# Mutating a nanobody against a shikimate dehydrogenase domain

The target is the substrate-binding N-terminal domain-containing protein of a shikimate dehydrogenase from unclassified Candidatus Eisenbacteria.

Target sequence: MKLAVLGAPLRHTRSPDLHHAGLAALGLAAESRAIPTTLDELPGRLAALAAEGVRGVNLTHPLKAAVIPHLARVADGARRARSVNTVGLEPEGWWGETTDGAGFLDLLRSLGRNAAGARVVLLGAGGAARSLALALAESGAETIAVSARDPERSRREWSGVPGAVHVGWRSAAERGALAAATLIVNATPLDHGAAPLDRLPGGALVVDLVYGTGPTPWVLEARAAGLEAWDGLGLLVFQARRSLMLWTGVEVPVEPLARAVGWPR

Starting nanobody, numbered sequentially along the chain: QVQLVESGGGLVQAGGSLRLSCAASGILISGHHMAWYRQDPGKQRALVARILRFDTTFYDDSVKGRFTISRDNAKNTVHLQMNSLKPEDTAVYYCNARNPILEIDYWGQGTQVTVSS

The two are predicted to dock like this:
């Protein structure tokens, strides 16, 4: 099975490693390539990949919303979130889905955590945050606060994801939400200083969607403050597993994927 | 191992209804095109109904308006609601799952539907 990962930047992506590990666990031949792709290149890239026999593609920043006009079919959750991270090729053309929300719920379950009753703060308002918010709301989160530099703009952009309260970055409203939070997620590109950690409730879960060669500085600070904290490698494993399940139509075991990238850490 | 297990067949009078069920294991029906086929003695299997990944459906002309295919991805099951049954609907009915990306087909063992006049 030929797969690809598209986005910019892609230099340090672990997605091809997850694709190879997942297909190998199923006894399937694997070829996965990371291909740097700009917004302008996207429609031509998808057509070229189809002609080369590529059957599945993961999408990253900045392509998750921009791909939608080029798809024959889009899953309802991905349309509502305005975010597609997974496309597959069928006779009708490319279909699109998002596995970020479902992957995040899988991550929470693997950590012994429950979305139901959670008081959530999402730092950042992009496509990943929209996908997470939709999944968390549908799973019974008590509150969802989204922190953005321009909360009026983010509210307009989130019309398909109702029920989140949009607050200003570093505002009094953000501080109030953090003080009550049971789950805090960094969905910005910042790997440190995403939120002050000294005012988080004891027992709060901290998740950074950023990952590097090791845990991010923000995760290390949270752990030093006595909080359970995980970097973006966790979501990467579980969202890729969901993408592989969409393409192959079979259950994909977590352990080979986790082992391939060194998760947990 | 992949298994498709049909149930809900049997004997019914003309004008009656049956609901066929297909329970899948070893695959996720959400990743497949699901279908019902029928087979008459001495003939090849013929498509009755198909449901695609995003619930687009196709029906043989002889069953349109009478039969409804549906899927429950959470329970990993596919159904065929058969209403206004006719004696000519008598056949063995098979569940089929096709992965359109891998181009792999799976088949059930079939369930007999008999419609008496």
């Amino acid at each position: 099975m030929k797969l690809a990962v598209l986005g910019a930047p892609l230099r340090h992506t672990r997605s091809p490693d997850l694709h190879h590990a997942g297909l190998a666990a199923l006894g399937l031949a694997a070829e996965s390539r990371a291909i740097p792709t700009t917004l302008d290149e996207l429609p031509g890239r998808l057509a070229a990949l189809a002609a080369e026999g590529v059957r599945g593609v993961n999408l990253t920043h900045p392509l998750k919303a921009a791909v939608i006009p080029h798809l024959a079919r889009v899953a309802d959750g991905a349309r509502r979130a305005r975010s597609v991270n997974t496309v597959g090729l069928e006779p009708e053309g490319w279909w699109g889905e998002t596995t970020d929300g479902a992957g995040f719920l899988d991550l929470l379950r693997s950590l012994g955590r429950n979305a139901a009753g959670a008081r959530v703060v999402l730092l950042g308002a992009g496509g990943a945050a929209r996908s997470l918010a939709l999944a968390l709301a549908e799973s019974g989160a008590e509150t969802i606060a989204v922190s953005a530099r321009d909360p009026e703009r983010s509210r307009r952009e989130w019309s398909g994801v109702p029920g989140a309260v949009h607050v200003g970055w570093r505002s009094a409203a953000e501080r109030g939400a953090l003080a009550a939070a049971t789950l805090i997620v960094n969905a910005t590109p910042l790997d440190h200083g995403a939120a002050p950690l000294d005012r988080l409730p004891g027992g709060a879960l901290v998740v950074d969607l950023v990952y590097g060669t090791g845990p991010t500085p923000w995760v290390l600070e949270a752990r030093a403050a006595g909080l359970e904290a995980w970097d973006g490698l966790g979501l990467l494993v579980f969202q890729a597993r969901r993408s592989l399940m969409l393409w192959t139509g079979v259950e994909v075991p977590v352990e080979p994927l986790a082992r391939a990238v060194g998760w947990p850490r | 191992q992949v298994q498709l297990v049909e149930s809900g067949g049997g004997l019914v009078q003309a004008g009656g209804s049956l609901r066929l069920s297909c329970a899948a294991s070893g695959i996720l029906i959400s990743g497949h095109h699901m279908a019902w086929y029928r087979q008459d003695p001495g003939k090849q299997r013929a498509l009755v109904a198909r449901i695609l990944r995003f619930d687009t459906t196709f029906y043989d002309d002889s069953v349109k308006g009478r039969f409804t295919i549906s899927r429950d991805n959470a329970k990993n099951t596919v159904h065929l609601q058969m209403n206004s049954l006719k004696p000519e609907d008598t056949a063995v009915y098979y569940c089929n799952a096709r992965n359109p990306i891998l181009e792999i087909d799976y088949w059930g063992q079939g369930t007999q539907v008999t419609v008496s006049s």

Every structure and binding outcome described here is a computational prediction; nothing has been measured in a laboratory.

## Trial 1: H33N + F54W

The first trial changes two binder loops. H33, in CDR1, hydrogen-bonds to the target's E90. F54, in CDR2, lies against target residues R73, A75, W95 and E97, and its backbone hydrogen-bonds to R73.

Taken alone, the H33N + F54W variant may well bind the target less tightly than the starting design, which remains the incumbent. In the model, N33 has no steady contact. W54 keeps the packing of F54 and gains a hydrogen bond to E90, but the backbone bond to R73 is gone. The binder's R53 also moves its salt bridge from E90 to E97 and loses its hydrogen bond to the backbone of L246. The likely reason is that one new polar contact doesn't repay several lost ones.

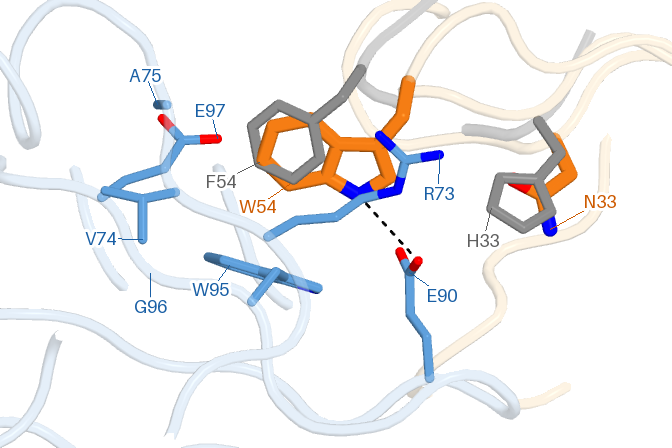
Close-up of H33N + F54W near target residues R73, E90, W95 and E97, with the old side chains in gray, the new ones in orange and the target in blue. Here and below, any dashes link polar atoms that lie close in one sampled model; a bond that most other predictions lack is treated as absent in the text.

## Trial 2: H32N + H33D + R53I + F54D

Four mutations go into the starting design. H32 packs against the target's G249, and H33 hydrogen-bonds to E90. R53 forms a salt bridge with E90, packs on W95 and hydrogen-bonds to the backbone of L246. F54 covers R73, A75, W95 and E97.

Scoring H32N + H33D + R53I + F54D suggests much poorer binding to the target, so the incumbent stays. The model doesn't settle on a reliable pose, which leaves the new contacts unknown. A plausible cause is charge: two new aspartates enter a region where the target already presents the acids E90 and E97.

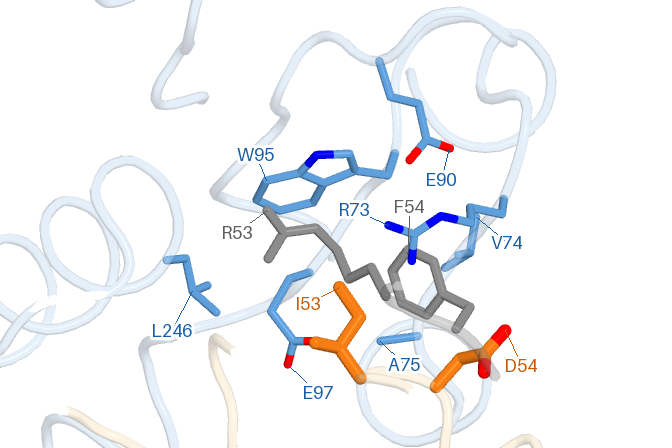
Close-up of R53I and F54D, two of this trial's mutations, near target residues R73, E90, W95 and L246.

## Trial 3: I27L + E103W

This trial works at the edge of the interface. I27, in CDR1, makes only slight contact with the target's G249 and V250. E103, in CDR3, just reaches R55.

Model output for I27L + E103W: strongly impaired predicted binding to the target. The incumbent is unchanged. Again there is no trustworthy pose to read. E103W swaps an acid near a basic target residue for a large, neutral aromatic, which may be harmful, but the trial can't separate it from I27L.

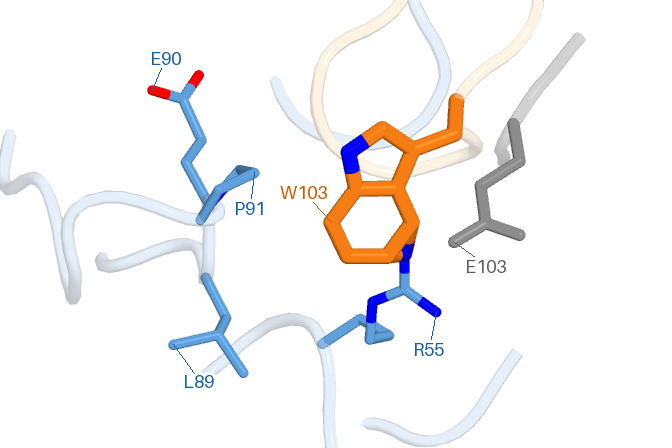
Close-up of E103W near target residues R55, L89, E90 and P91.

## Trial 4: L28I + I101V

Both mutations exchange one greasy side chain for another. L28, in CDR1, packs on the target's M245, G249, V250 and E251, and its backbone pairs with that of G249. I101, in CDR3, packs on R55 and W247.

Once L28I + I101V is in the sequence, affinity is predicted to be much lower, and the incumbent holds. I28 keeps the backbone bond and its packing on G249 and V250, but loses M245 and E251. V101 still covers R55 and W247 and adds M1, while H33 now packs on E90. The lost contacts at position 28 are the likelier problem, perhaps because isoleucine's different shape fills this site less well.

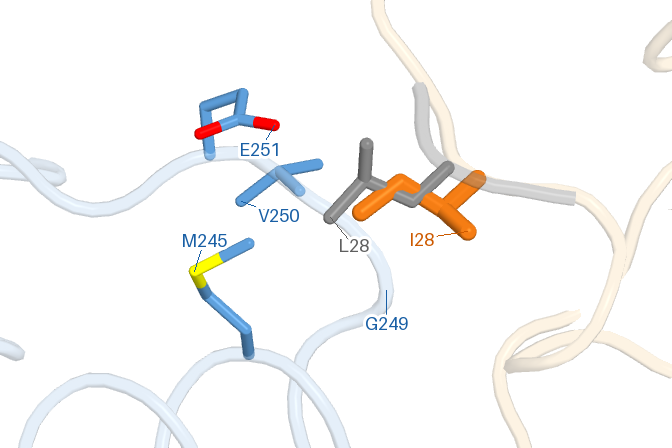
Close-up of L28I near target residues M245, G249, V250 and E251.

## Trial 5: R53I + N99L

R53 is the CDR2 arginine that bridges to the target's E90, packs on W95 and bonds to the backbone of L246. N99, in CDR3, hydrogen-bonds to the backbone of W247 and T248.

Once the R53I + N99L variant is adopted, the binder is expected to bind the target more loosely, so the incumbent stays. The modelled pose shifts. I53 now packs on M245, L246 and G249, while L99 has no steady contact. Leucine's side chain can't form hydrogen bonds, so the loss at position 99 is a reasonable suspect, though the two mutations were made together.

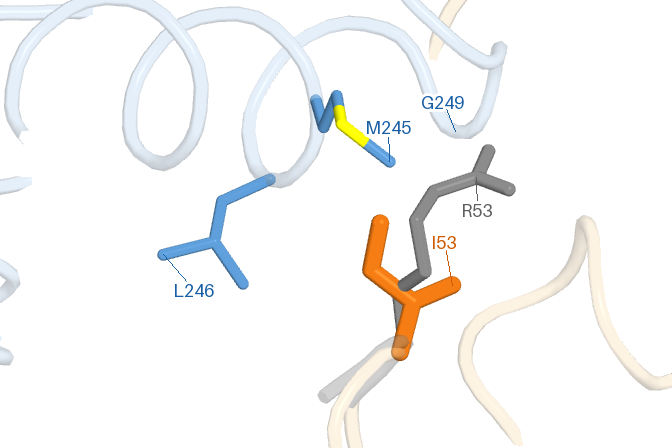
Close-up of R53I near target residues M245, L246 and G249, with the old binder laid onto the new pose.

## Trial 6: L28D + P100D

Here two uncharged residues become acids. L28 packs on the target's M245, G249, V250 and E251. P100, in CDR3, packs on E90.

Once L28D + P100D is made, the interaction with the target is predicted to be severely undermined. The incumbent is kept, and no dependable pose emerges. Each aspartate replaces a residue that touched a target acid, E251 or E90, so repulsion between like charges is a likely cause.

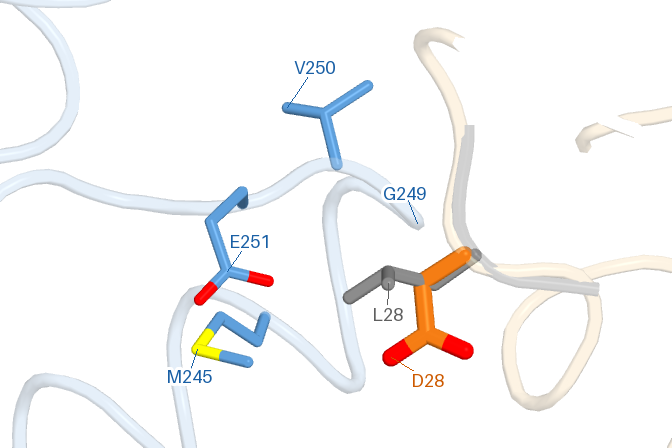
Close-up of L28D near target residues M245, G249, V250 and E251, with the variant laid onto the earlier design's pose.

## Trial 7: L52Y + P100Y

L52, in CDR2, only grazes the target's E92. P100 packs on E90.

Taken alone, the L52Y + P100Y variant may well bind the target more tightly than the incumbent, by this prediction. Both mutations are carried forward. Y100 packs on P91 as well as E90, and H33 now packs on E90 in addition to its hydrogen bond. Y52 has no steady contact. The larger aromatic at position 100 probably helps by covering more of the target.

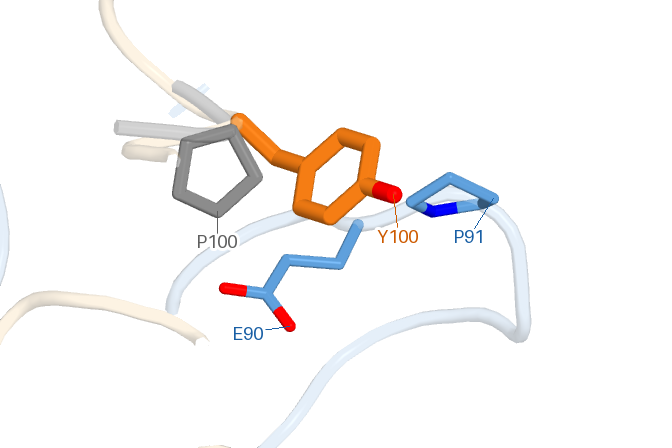
Close-up of P100Y near target residues E90 and P91.

## Trial 8: I27Y + H33N + F54Q + Y100V

Starting from the new incumbent, this trial changes all three loops. I27 lightly touches the target's G249 and V250. H33 bonds to and packs on E90. F54 packs on R73, A75, W95 and E97, and Y100 covers E90 and P91.

Scoring I27Y + H33N + F54Q + Y100V suggests much poorer binding to the target, and the incumbent stays. Y27 does pack on G249 and V250, and H32 gains contacts with L246. Against that, N33 has no steady contact, Q54 keeps only R73, and V100 merely brushes its neighbors. L28 also loses G249 and V250. The smaller side chain at position 100 probably gives up useful cover, but the blame can't be divided among four mutations.

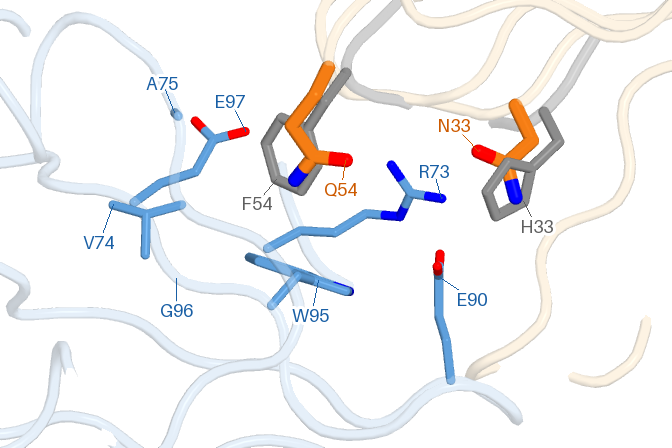
Close-up of H33N and F54Q near target residues R73, A75, E90 and W95.

## Trial 9: H32F + H33N

Two neighboring CDR1 histidines change. H32 packs on the target's G249, while H33 hydrogen-bonds to E90 and packs on it.

Model output for H32F + H33N: improved predicted binding to the target. Both mutations join the incumbent. F32 still packs on G249, and N33 keeps the hydrogen bond to E90 without the packing. Elsewhere, Y52 now packs on R73 and F54 reaches V74 and G96, while N99 loses its bond to the backbone of T248. Greasy, aromatic F32 may suit this spot better than histidine, but the contacts don't isolate its effect.

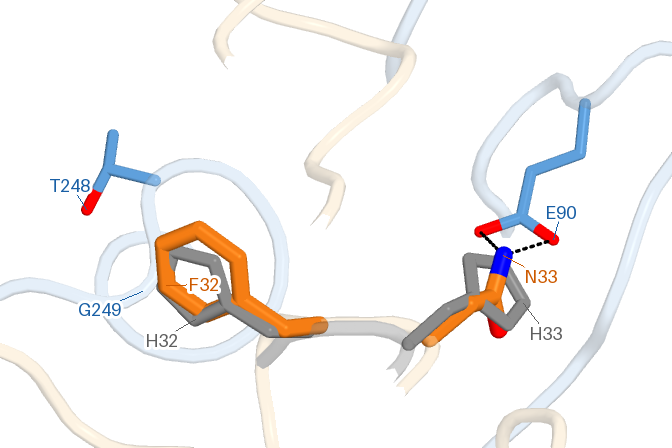
Close-up of H32F and H33N near target residues E90, T248 and G249.

## Trial 10: L28I + F32L + T56A + Y100P

L28 packs on the target's M245, G249 and V250 and pairs with the backbone of G249, where F32 also packs. T56, in CDR2, hydrogen-bonds to and packs on R73. Y100 packs on E90 and P91.

Once L28I + F32L + T56A + Y100P is in the sequence, affinity is predicted to be much lower. The incumbent remains, and the model offers no reliable pose. Alanine can't replace threonine's side-chain hydrogen bond to R73, which may contribute, but any of the four could matter.

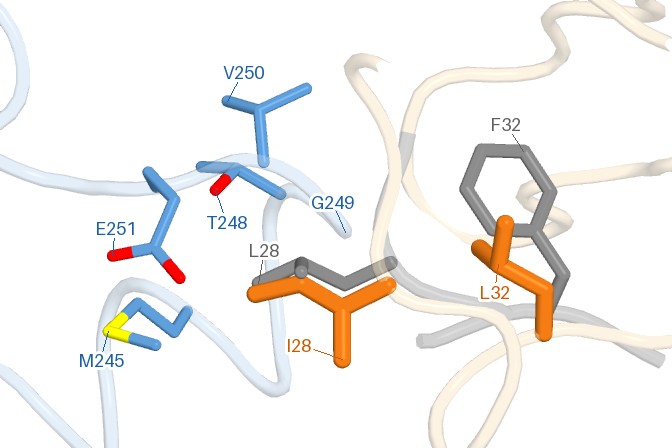
Close-up of L28I and F32L near target residues M245, T248, G249 and V250.

## Trial 11: F54A + F58K

F54 packs on the target's R73, V74, A75, W95, G96 and E97. F58, also in CDR2, has no steady contact.

Once the F54A + F58K variant is adopted, the binder is predicted to bind the target about as before, and the incumbent is retained. A54 only skims R73, V74, A75 and E97, and K58 still touches nothing steadily. The broad packing of F54 therefore seems to contribute less than its contacts imply, unless K58 compensates in a way they don't show.

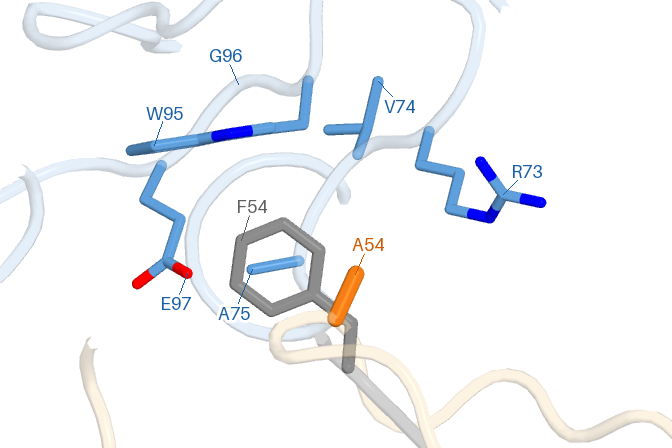
Close-up of F54A near target residues R73, V74, A75 and W95.

## Trial 12: I29V + S30L + R53V + F54A

I29, in CDR1, has no steady contact, and its neighbor S30 only grazes the target's L246. R53 bridges to E90, packs on W95 and bonds to the backbone of L246. F54 packs widely from R73 to E97.

Once I29V + S30L + R53V + F54A is made, the interaction with the target is predicted to be strengthened, and all four mutations are carried forward. L30 packs on M245 and L246, V53 keeps W95, and A54 holds R73 and A75. L28 also packs on E251 again, while V29 remains without steady contact. The new greasy contact at position 30 may outweigh the lost salt bridge, though the four mutations aren't tested apart.

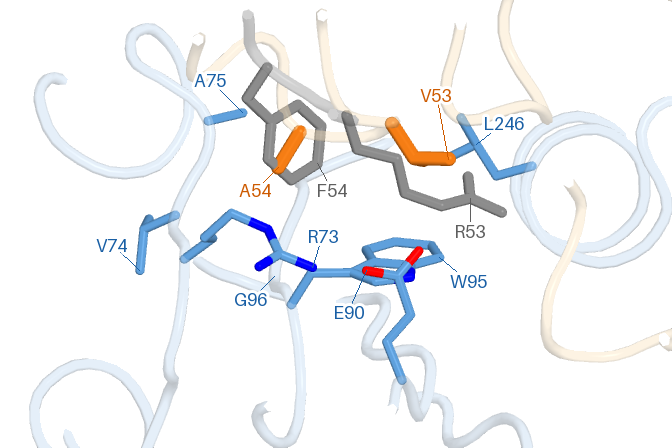
Close-up of R53V and F54A near target residues R73, A75, E90 and W95.

## Trial 13: L28S + F32W + Y52G + T56L

L28 packs on the target's M245, G249, V250 and E251, with its backbone bond to G249. F32 packs on G249, and both Y52 and T56 pack on R73.

Taken alone, the L28S + F32W + Y52G + T56L variant may well bind the target far less tightly than the incumbent, which stays; this too is a prediction. No pose is clear enough to interpret. Serine is smaller and more polar than leucine, a poor match for M245 and V250, but its share of the loss is unknown.

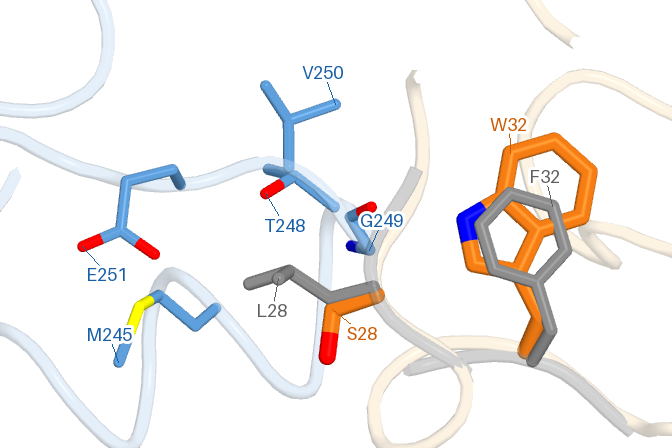
Close-up of L28S and F32W near target residues M245, G249, V250 and E251, with the variant laid onto the earlier design's pose.

## Trial 14: I27D + Y100F

I27 lightly touches the target's G249, and Y100 packs on E90 and P91.

Scoring I27D + Y100F suggests much poorer binding to the target, so the incumbent stands. D27 only grazes G249 and V250, and F100 packs just as Y100 did. L28 loses G249, and A54 loses R73. These changes look too small to explain so large a predicted drop. The new charge at position 27 is one possible cause.

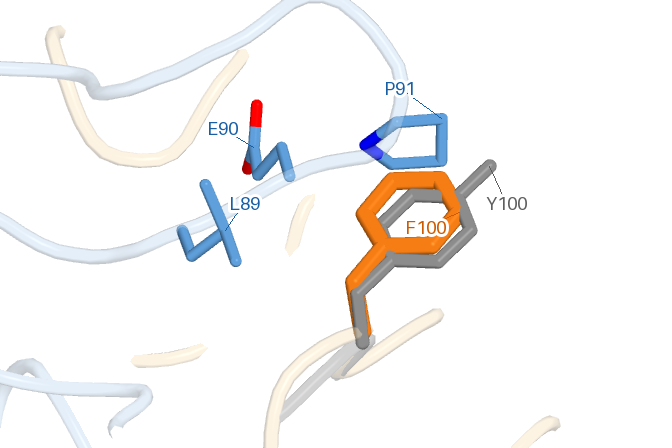
Close-up of Y100F near target residues L89, E90 and P91.

## The best design

The best design is the incumbent from trial 12, carrying I29V, S30L, H32F, H33N, L52Y, R53V, F54A and P100Y. It is predicted to bind far better than the starting nanobody, with a confidently modelled interface.

Final sequence: QVQLVESGGGLVQAGGSLRLSCAASGILVLGFNMAWYRQDPGKQRALVARIYVADTTFYDDSVKGRFTISRDNAKNTVHLQMNSLKPEDTAVYYCNARNYILEIDYWGQGTQVTVSS

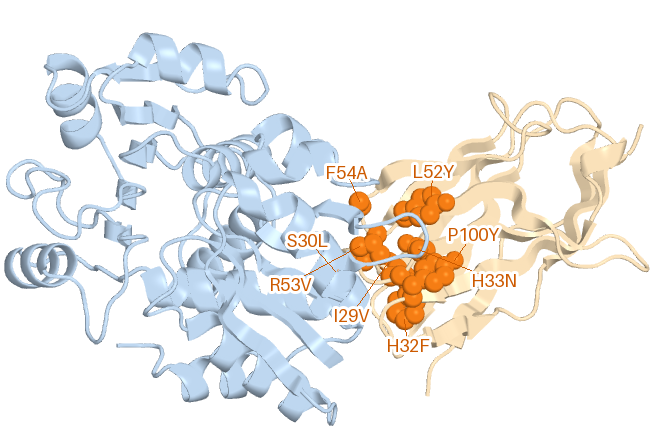
The whole final complex, with the target in pale blue, the binder in pale orange and the side chains that differ from the start as orange spheres.

## What this target wants from a binder

In CDR1, the predictions favor greasy side chains against the target's 245–251 stretch: L28, L30 and F32. Isoleucine, aspartate and serine at position 28 appear only in much weaker variants, always alongside other mutations. N33 can hold E90 with a hydrogen bond, but does so only in the background that also has F32.

In CDR2, Y52 and T56 pack on R73, and V53 covers W95. Position 53 doesn't need a charge, and position 54 tolerates alanine despite the packing that phenylalanine offers.

In CDR3, the predictions favor N99 for its hydrogen bond to the target's backbone and a large aromatic, Y100, over E90 and P91. I101 and L102 add greasy contacts around M1, W247 and T248; L102 was never varied.

The clearest thing to avoid is a new acid facing E90, E97 or E251: every variant that adds an aspartate is predicted to be much weaker, though none tests one alone.